# Tuning a nanobody against a YCII-related protein

The target is a YCII-related domain-containing protein from Pseudomonadota.

Target sequence: MRRTADMGLYLVRMDHPHGEGWAQFVVEHVQYLKTLIDQGTLLASGPLQGTPLRAGFLIIMADSQQQVEALVAADPFSREGLICQLRIEQWDPLFGEWANRSSQTLPPALASLLD

Starting nanobody (numbered sequentially along the chain): QVQLQESGGGLVQAGGSLRLSCAASGNTFSINVMGWYRQAPGKERELVASIIPDGLTLYADSVKGRFTISRDNAKNTVYLQMNSLKPEDTAVYYCAAWGVERVNSRTNTYRPIKYWGQGTQVTVSS

Predicted complex (target, then binder):
């Protein structure tokens, strides 16, 4: 990773199977997300639109991919087997509204584009 | 595979305390969360408490303030300290350990895994 001792940003996409399980556990899931927001760990969360399955997307600030894995595993949806596809990617938001959270490490060809 | 060994159940008077322990052994690499469920006769199994290695905890509303979960990461062991016990806490308590396992490193895709202990009886007499 380009970061040395700093936290990283991680994108988490979780897809949910059809059925009653989502409705049964969504309130507990949101309560869990609120605890992560209060801790400064969860920066954003919301549903994806137009996906074949109901899907959630999260932006998490964490020390490592392993920490994100543990946070996702503790989610009520994960605990109850309600995540049928899961992806976790580290992200560096070089441009845009989130650039203040970026490493600000650009390829040399793009260095002239920094403010 | 992962084996979970529980101990510490028993009979206790209302208002008393009890401490449960559960040790995980085997291939624990993908285990992130350890916790406790309980099932009273005629009722569904419910989550009591869970904890991740960094110490983040979750508790059922019915046990908040009375029960404390903790873990020893080096021993892969979770503990449940149960204080101010009530007759309503009577149940079989099951240790559980779970996580997300990477199934394809090229796509960073994961699947859930979960293991259960055999259960230990906790009986709270009035």
């Amino acid at each position: 990773m380009r970061r040395t001792a700093d936290m990283g940003l991680y994108l988490v996409r979780m897809d949910h199977p059809h059925g009653e399980g989502w409705a049964q556990f969504v309130v507990e899931h949101v309560q869990y997300l609120k605890t992560l927001i209060d801790q400064g760990t969860l920066l954003a969360s919301g549903p994806l639109q137009g996906t074949p399955l109901r899907a959630g997307f999260l932006i998490i600030m964490a020390d490592s991919q392993q920490q994100v894995e543990a946070l996702v595993a503790a989610d009520p949806f994960s605990r109850e087997g309600l995540i049928c596809q899961l992806r976790i990617e580290q992200w560096d938001p070089l441009f845009g509204e989130w650039a203040n959270r970026s490493s600000q490490t650009l390829p040399p060809a793009l260095a002239s584009l920094l403010d | 595979q992962v084996q979970l060994q529980e101990s510490g159940g028993g009979l206790v008077q209302a208002g008393g305390s009890l401490r449960l322990s559960c040790a995980a052994s085997g291939n624990t690499f993908s285990i992130n969360v350890m916790g406790w469920y309980r099932q009273a006769p005629g009722k569904e199994r419910e989550l009591v408490a869970s904890i991740i290695p960094d110490g983040l905890t979750l508790y059922a509303d019915s046990v908040k303030g009375r029960f404390t979960i903790s873990r020893d990461n080096a021993k892969n062991t979770v503990y449940l300290q149960m204080n101010s016990l009530k007759p309503e806490d009577t149940a079989v308590y099951y240790c559980a350990a779970w996580g997300v396992e990477r199934v394809n490193s090229r796509t960073n895709t994961y699947r859930p895994i979960k293991y259960w202990g055999q259960g230990t009886q906790v009986t709270v007499s009035s």

Every structure and binding outcome here is a computer prediction, and none has been measured in the lab.

## Trial 1: I52V and Y110M

This pair of mutations is predicted to be a large setback. In the starting design, our first baseline, the binder's Ile52 in CDR2 rests against target Ala70. Its Tyr110 in CDR3 hydrogen-bonds to target Gln65 and Glu69, packs against Glu69, Leu86 and Ile88, and pairs backbones with Leu86.

Valine shortens one side chain, and methionine swaps the other's flat ring for a flexible chain. The variant has no reliable bound structure, and the blame can't be divided between the mutations. The baseline stays.

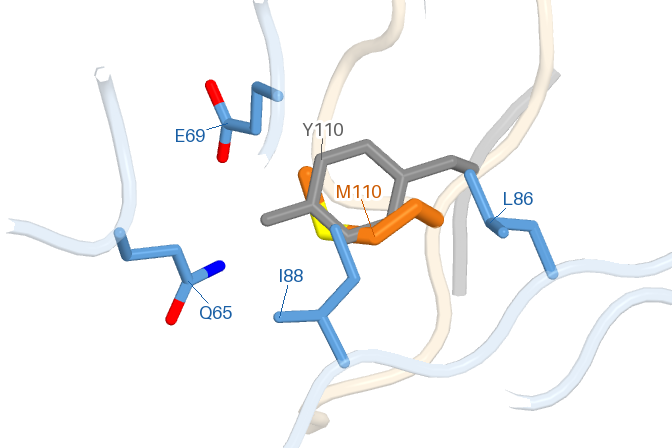
Y110M beside target Gln65, Glu69, Leu86 and Ile88, with the old side chain in gray, the new one in orange and target residues in blue. In every panel, a dashed line is a polar contact in that particular model; the discussion ignores those that don't recur across predictions.

## Trial 2: P112I

With P112I, binding should strengthen. The binder's Pro112, in CDR3, only grazes target Ile83, whereas isoleucine packs against target Ser78. Binder Val100 also picks up target Val72, although binder Val33, Ile52 and Leu56 lose their respective contacts with target Ala74, Ala70 and Tyr32.

A branched hydrophobic side chain probably reaches surface that proline's compact ring cannot, and freeing the backbone may help the loop settle. P112I joins the baseline.

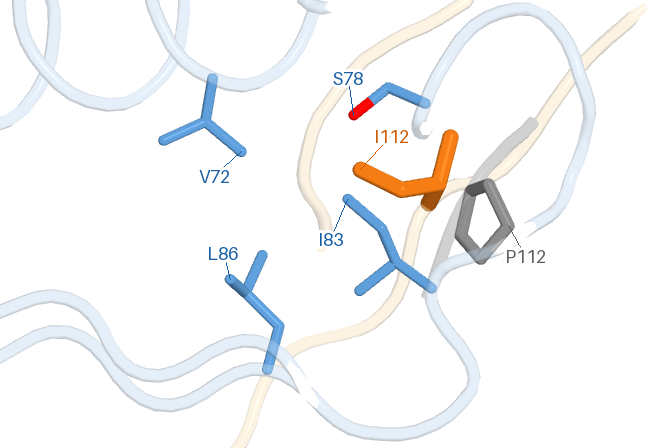
P112I with target Val72, Ser78, Ile83 and Leu86.

## Trial 3: P53K

After P53K, the complex is predicted to form less readily. The binder's Pro53, in CDR2, brushes target Ala70, while lysine finds no lasting partner. A new contact between binder Val100 and target Ala73 doesn't make up the difference.

So little contact is lost that the cause may lie within the binder, where proline could be holding the CDR2 turn in shape. We keep the proline.

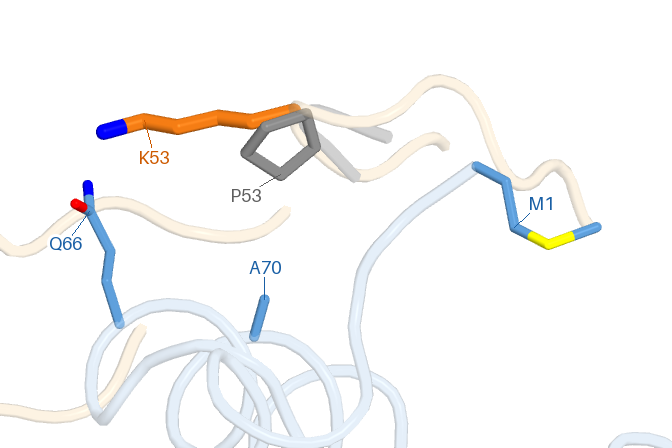
P53K with target Met1, Gln66 and Ala70.

## Trial 4: I52M and Y110R

Carrying I52M and Y110R, the nanobody is likely a far poorer binder than the baseline. Its Ile52 lightly touches target Ala70 and Ala74. Its Tyr110 lies along target Leu86, Arg87 and Ile88, with hydrogen bonds to Gln65 and the Leu86 backbone.

The variant can't be placed on the target with confidence. Arginine would bring a positive charge to a partly hydrophobic strand that already carries Arg87, a plausible mismatch, but the methionine could also be responsible. Neither is kept.

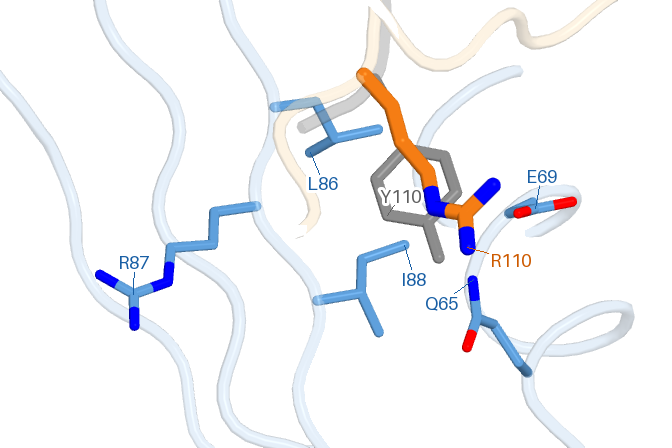
Y110R with target Gln65, Glu69, Leu86, Arg87 and Ile88.

## Trial 5: V33T

The V33T variant shows a large loss in predicted affinity. The binder's Val33, in CDR1, packs against Ala73 on a target helix, and threonine makes only glancing contact there.

The two side chains have nearly the same shape, but threonine replaces a methyl with a hydroxyl. In this structure the hydroxyl makes no hydrogen bond to the target, so the binder seems to give up hydrophobic contact for nothing in return. The baseline is unchanged.

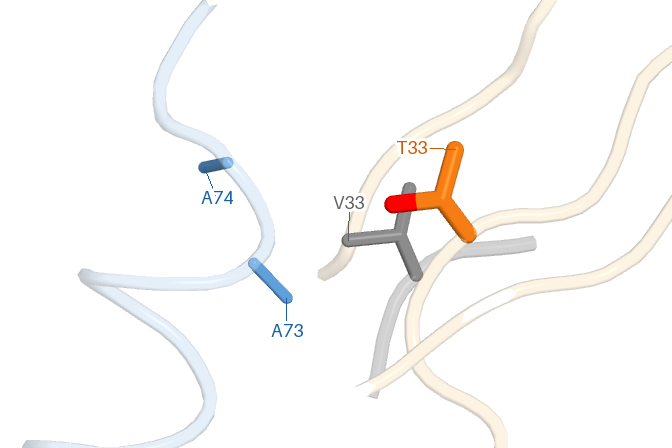
V33T with target Ala73 and Ala74.

## Trial 6: N32M and V33T

Together, N32M and V33T are a predicted improvement. The binder's Asn32 lies against target Glu69, Ala70 and Ala73, while methionine only skims Ala73. Next door, Thr33 replaces valine's packing with a hydrogen bond to the backbone of target Ala73. Binder Ile31 and Pro53 gain contact with target Ala70, and binder Ile52 with Ala74.

The methionine is all that separates this variant from the previous one. It may let CDR1 sit differently on the helix, giving the threonine hydroxyl a partner. N32M is not tested alone, so we can't say whether it needs the threonine. Both enter the baseline.

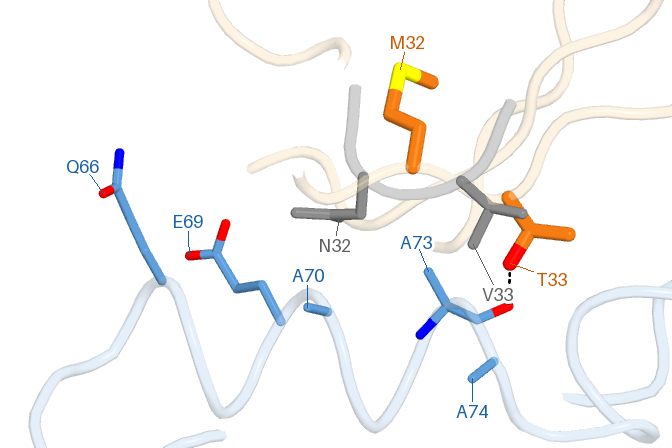
N32M and V33T with target Gln66, Glu69, Ala70, Ala73 and Ala74.

## Trial 7: I112L

When I112L is applied, binding should weaken sharply. The binder's Ile112 packs against target Ser78 and Ile83, and leucine keeps both while adding Gly81. Binder Tyr110 gains packing and a hydrogen bond with target Glu69, while binder Ile31 loses target Ala70.

These contacts don't explain such a large drop. Isoleucine branches closer to the backbone than leucine does, which may suit the shape of this loop. Ile112 stays.

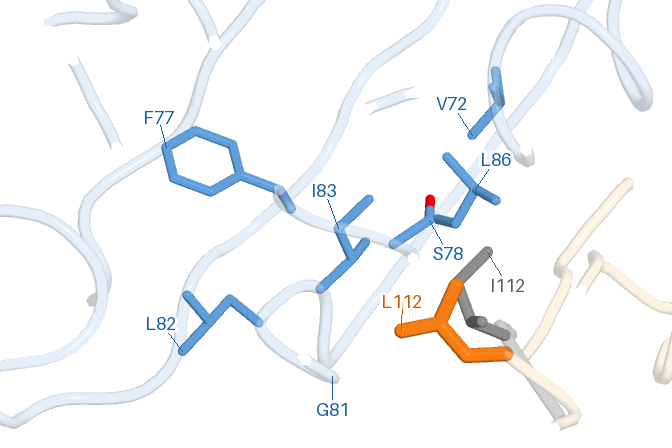
I112L with target Val72, Phe77, Ser78, Gly81, Leu82, Ile83 and Leu86.

## Trial 8: I52F

With I52F, the complex is expected to form far less readily. The binder's Ile52 sits against target Ala74, and the phenylalanine variant yields no dependable bound structure.

An alanine on a helix offers only a shallow surface, close to the backbone. A rigid aromatic ring may not fit there without pushing CDR2 away. The mutation is dropped.

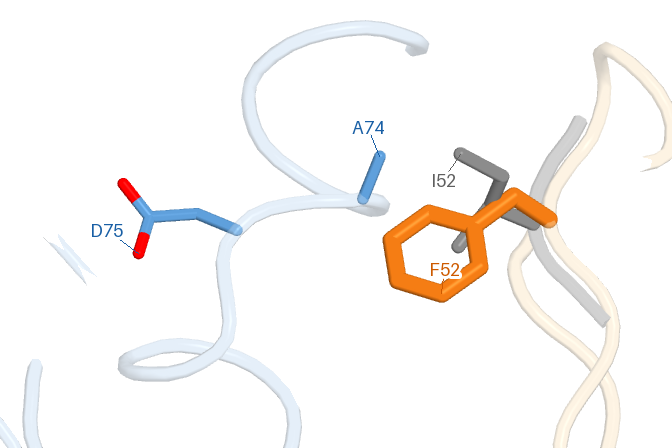
I52F, overlaid on the baseline's pose, with target Ala74 and Asp75.

## Trial 9: P53K and T109K

P53K plus T109K likely makes a much poorer binder than the baseline. Binder Pro53 now packs against target Ala70 and Ala74, and lysine retains only Ala70. In CDR3, binder Thr109 lightly touches target Gln85, Leu86 and Arg87. Its lysine replacement lies against Arg87, bringing two positive charges close together.

Repulsion is a reasonable suspect, but P53K was already unfavorable on an earlier baseline, so both mutations may contribute. Neither goes forward.

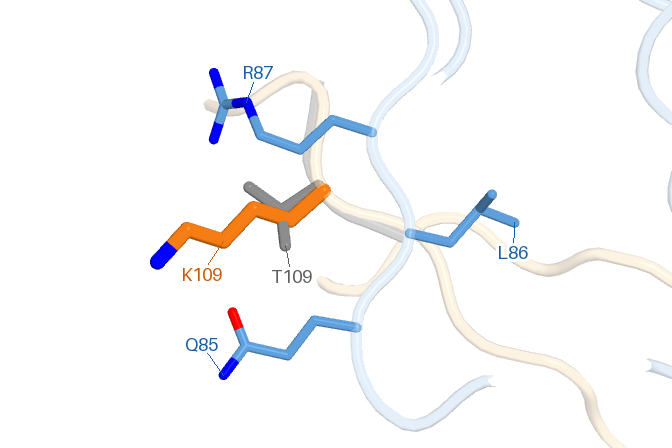
T109K with target Gln85, Leu86 and Arg87.

## Trial 10: I113K

The I113K variant gains predicted affinity. Neither isoleucine nor lysine at this CDR3 position makes steady contact with the target, so the contacts offer no explanation.

The effect may be indirect. Lysine is comfortable in water, and it could influence how the loop presents the neighboring Ile112 and Lys114, which do touch the target. I113K joins the baseline.

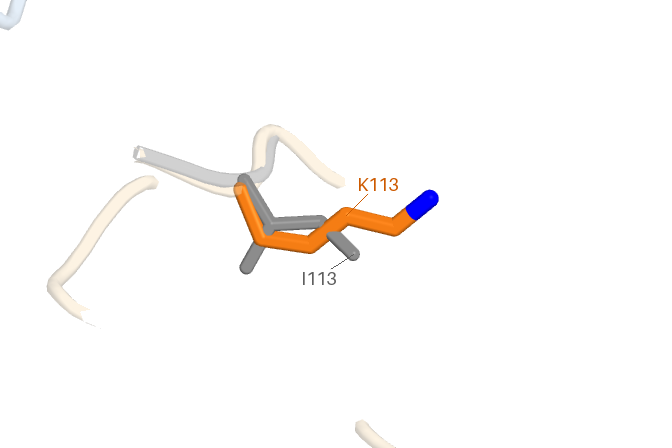
I113K, with no target residue near enough to be drawn.

## Trial 11: I31T and Y110F

I31T with Y110F amounts to a roughly neutral change in predicted binding. In CDR1, binder Thr31 keeps isoleucine's contact with target Ala70 and adds Gln66. Binder Phe110 lacks tyrosine's hydroxyl and loses the hydrogen bond to target Gln65, but it still packs against Leu86 and Ile88 and pairs backbones with Leu86. Binder Asn108 gains a hydrogen bond to target Glu89.

Either both mutations are mild or their effects cancel. With no clear gain, the baseline stands.

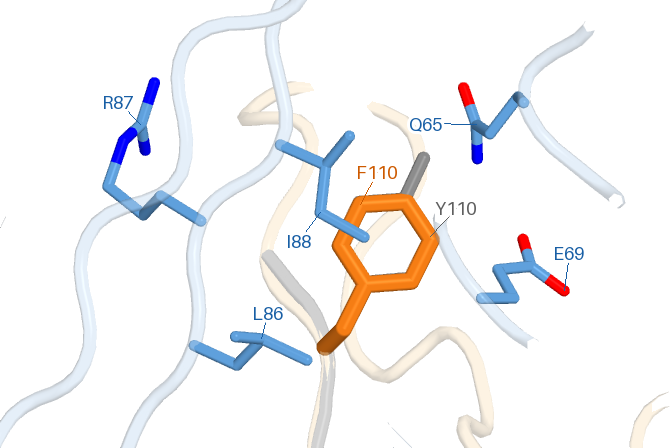
Y110F with target Gln65, Glu69, Leu86, Arg87 and Ile88.

## Trial 12: V100K

Once V100K is introduced, binding should become much weaker. The binder's Val100, in CDR3, nestles among target Glu69, Val72 and Leu86, where helix meets strand. With lysine, there is no trustworthy bound structure.

The nearby glutamate might look like an invitation for a positive charge. But Val72 and Leu86 are hydrophobic, and a long, charged side chain probably fits poorly in the space that valine fills. Val100 stays.

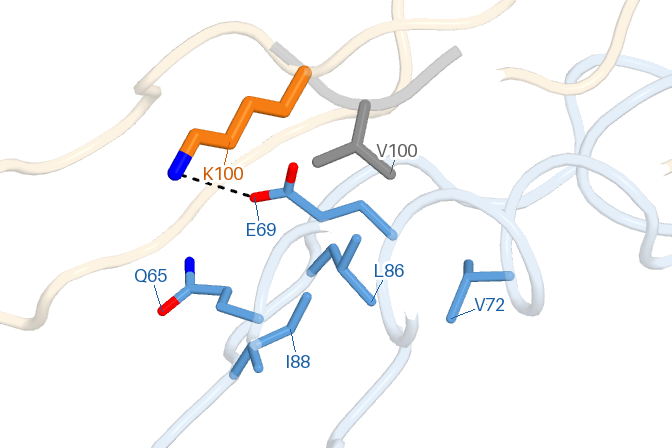
V100K with target Gln65, Glu69, Val72, Leu86 and Ile88.

## Trial 13: W98F and I112P

Following W98F and I112P, the modelled complex forms far less readily. The binder's Trp98, in CDR3, hydrogen-bonds to the backbone of target Ala73 and packs against Ser78 and Arg79. Binder Ile112 covers target Ser78 and Ile83.

Phenylalanine is smaller than tryptophan and has no ring NH to donate, while proline undoes the favorable mutation from trial 2. No convincing pose emerges, perhaps because both mutations weaken the same patch, though their shares are unknown. Both are discarded.

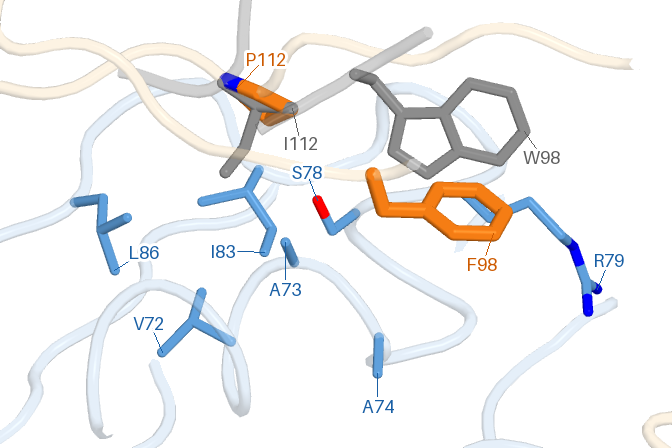
W98F and I112P with target Val72, Ala73, Ala74, Ser78, Arg79, Ile83 and Leu86.

## Trial 14: L58F and I112F

With L58F and I112F, the nanobody is likely to bind far worse than the baseline. Its Leu58, in CDR2, leans on target Arg79, and its Ile112 on target Ser78 and Ile83.

Both mutations put a bulky ring in place of an aliphatic side chain, and the variant's position on the target becomes uncertain. Crowding at 112 would fit that position's sensitivity to shape, but L58F can't be ruled out. The baseline holds.

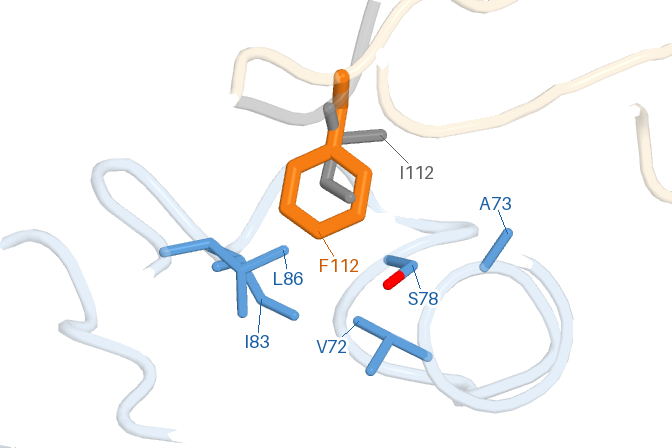
I112F with target Val72, Ala73, Ser78, Ile83 and Leu86.

## Trial 15: I52L

For I52L, the prediction is a loss in affinity. Leucine at binder position 52 packs against target Ala74 just as isoleucine does, and binder Asn108 gains a hydrogen bond to target Glu89.

The contacts don't account for the loss. Taken with the larger drop for phenylalanine, it suggests that this position depends on isoleucine's particular shape as well as its hydrophobicity. We keep Ile52.

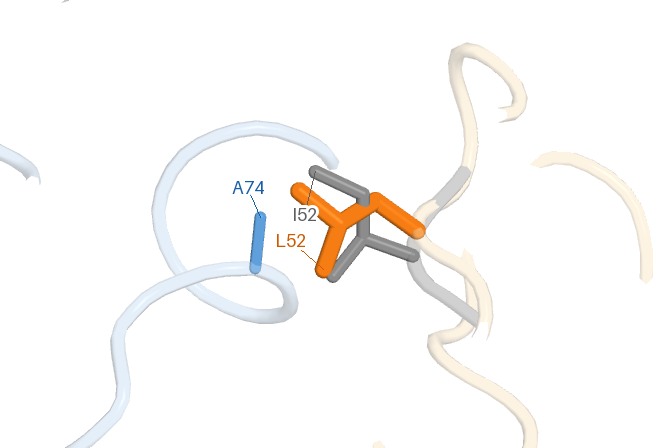
I52L with target Ala74.

## Trial 16: Y110F

On its own, Y110F is predicted to be about neutral. The binder again loses its hydrogen bond to target Gln65, while the ring stays on target Leu86 and Ile88, adds Arg87, and leaves the backbone bond to Leu86 intact. Binder Asn108 gains a hydrogen bond to target Glu89, and binder Thr107 loses its backbone hydrogen bond to target Arg87.

The tyrosine hydroxyl therefore looks dispensable, and comparison with trial 11 suggests that I31T has little effect too. The baseline keeps Tyr110.

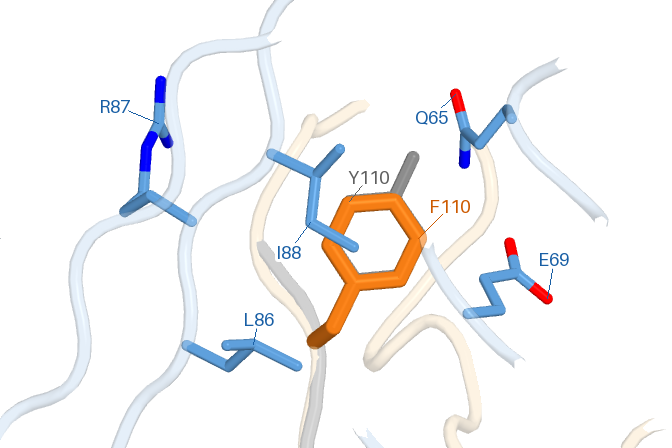
Y110F with target Gln65, Glu69, Leu86, Arg87 and Ile88.

## Trial 17: N108S

With N108S, binding should remain about the same. Serine at this CDR3 position keeps asparagine's contact with target Glu89 and adds a backbone-to-backbone hydrogen bond with target Ile88. Meanwhile, binder Thr107 loses its backbone hydrogen bond to target Arg87.

The loop appears to trade one bond along the strand for another, with either small polar side chain serving. The baseline is retained.

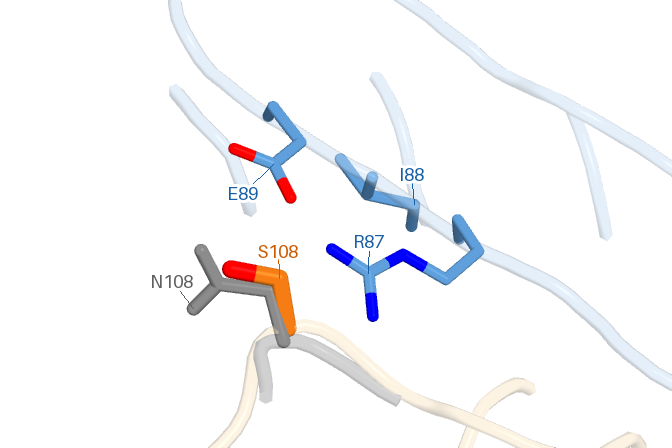
N108S with target Arg87, Ile88 and Glu89.

## The final design

The best design is the baseline set in trial 10, carrying N32M, V33T, P112I and I113K. It is predicted to bind far better than the starting nanobody, and its interface is modelled with confidence.

Final sequence: QVQLQESGGGLVQAGGSLRLSCAASGNTFSIMTMGWYRQAPGKERELVASIIPDGLTLYADSVKGRFTISRDNAKNTVYLQMNSLKPEDTAVYYCAAWGVERVNSRTNTYRIKKYWGQGTQVTVSS

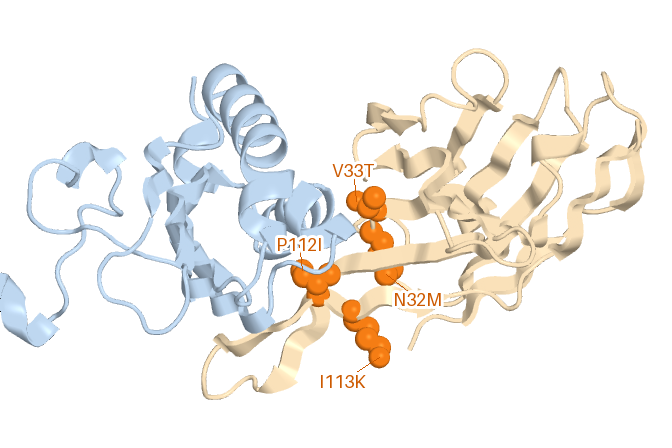
The final complex, with the target in pale blue, the binder in pale orange and the side chains that differ from the start as orange spheres.

## What this target wants from a binder

Along the target helix bearing Ala70, Ala73 and Ala74, the predictions favor compact side chains: isoleucine at binder position 52, proline at 53, and isoleucine or threonine at 31. Binder Thr33 bonds to the Ala73 backbone, but it is favored only in company with Met32.

Around target Ser78, Arg79 and Ile83, the favored design uses the binder's Trp98, Leu58 and Ile112, with its Lys114 bonding to the Arg79 backbone. Trp98 also donates a hydrogen bond to target Ala73, though its own contribution is never isolated. Just off the interface, lysine is preferred to isoleucine at binder position 113.

On the target strand from Leu86 to Glu89, the predictions favor backbone hydrogen bonds from CDR3 and an aromatic ring at binder position 110, either tyrosine or phenylalanine. Binder position 108 accepts asparagine or serine, and the small, hydrophobic Val100 fits between target Val72 and Leu86.

The predictions argue against lysine at binder positions 53 and 100, phenylalanine at 52, and even the modest swap to leucine at 52 or 112. Positive charge at binder positions 109 and 110, beside target Arg87, also looks risky, although that evidence comes only from paired mutations.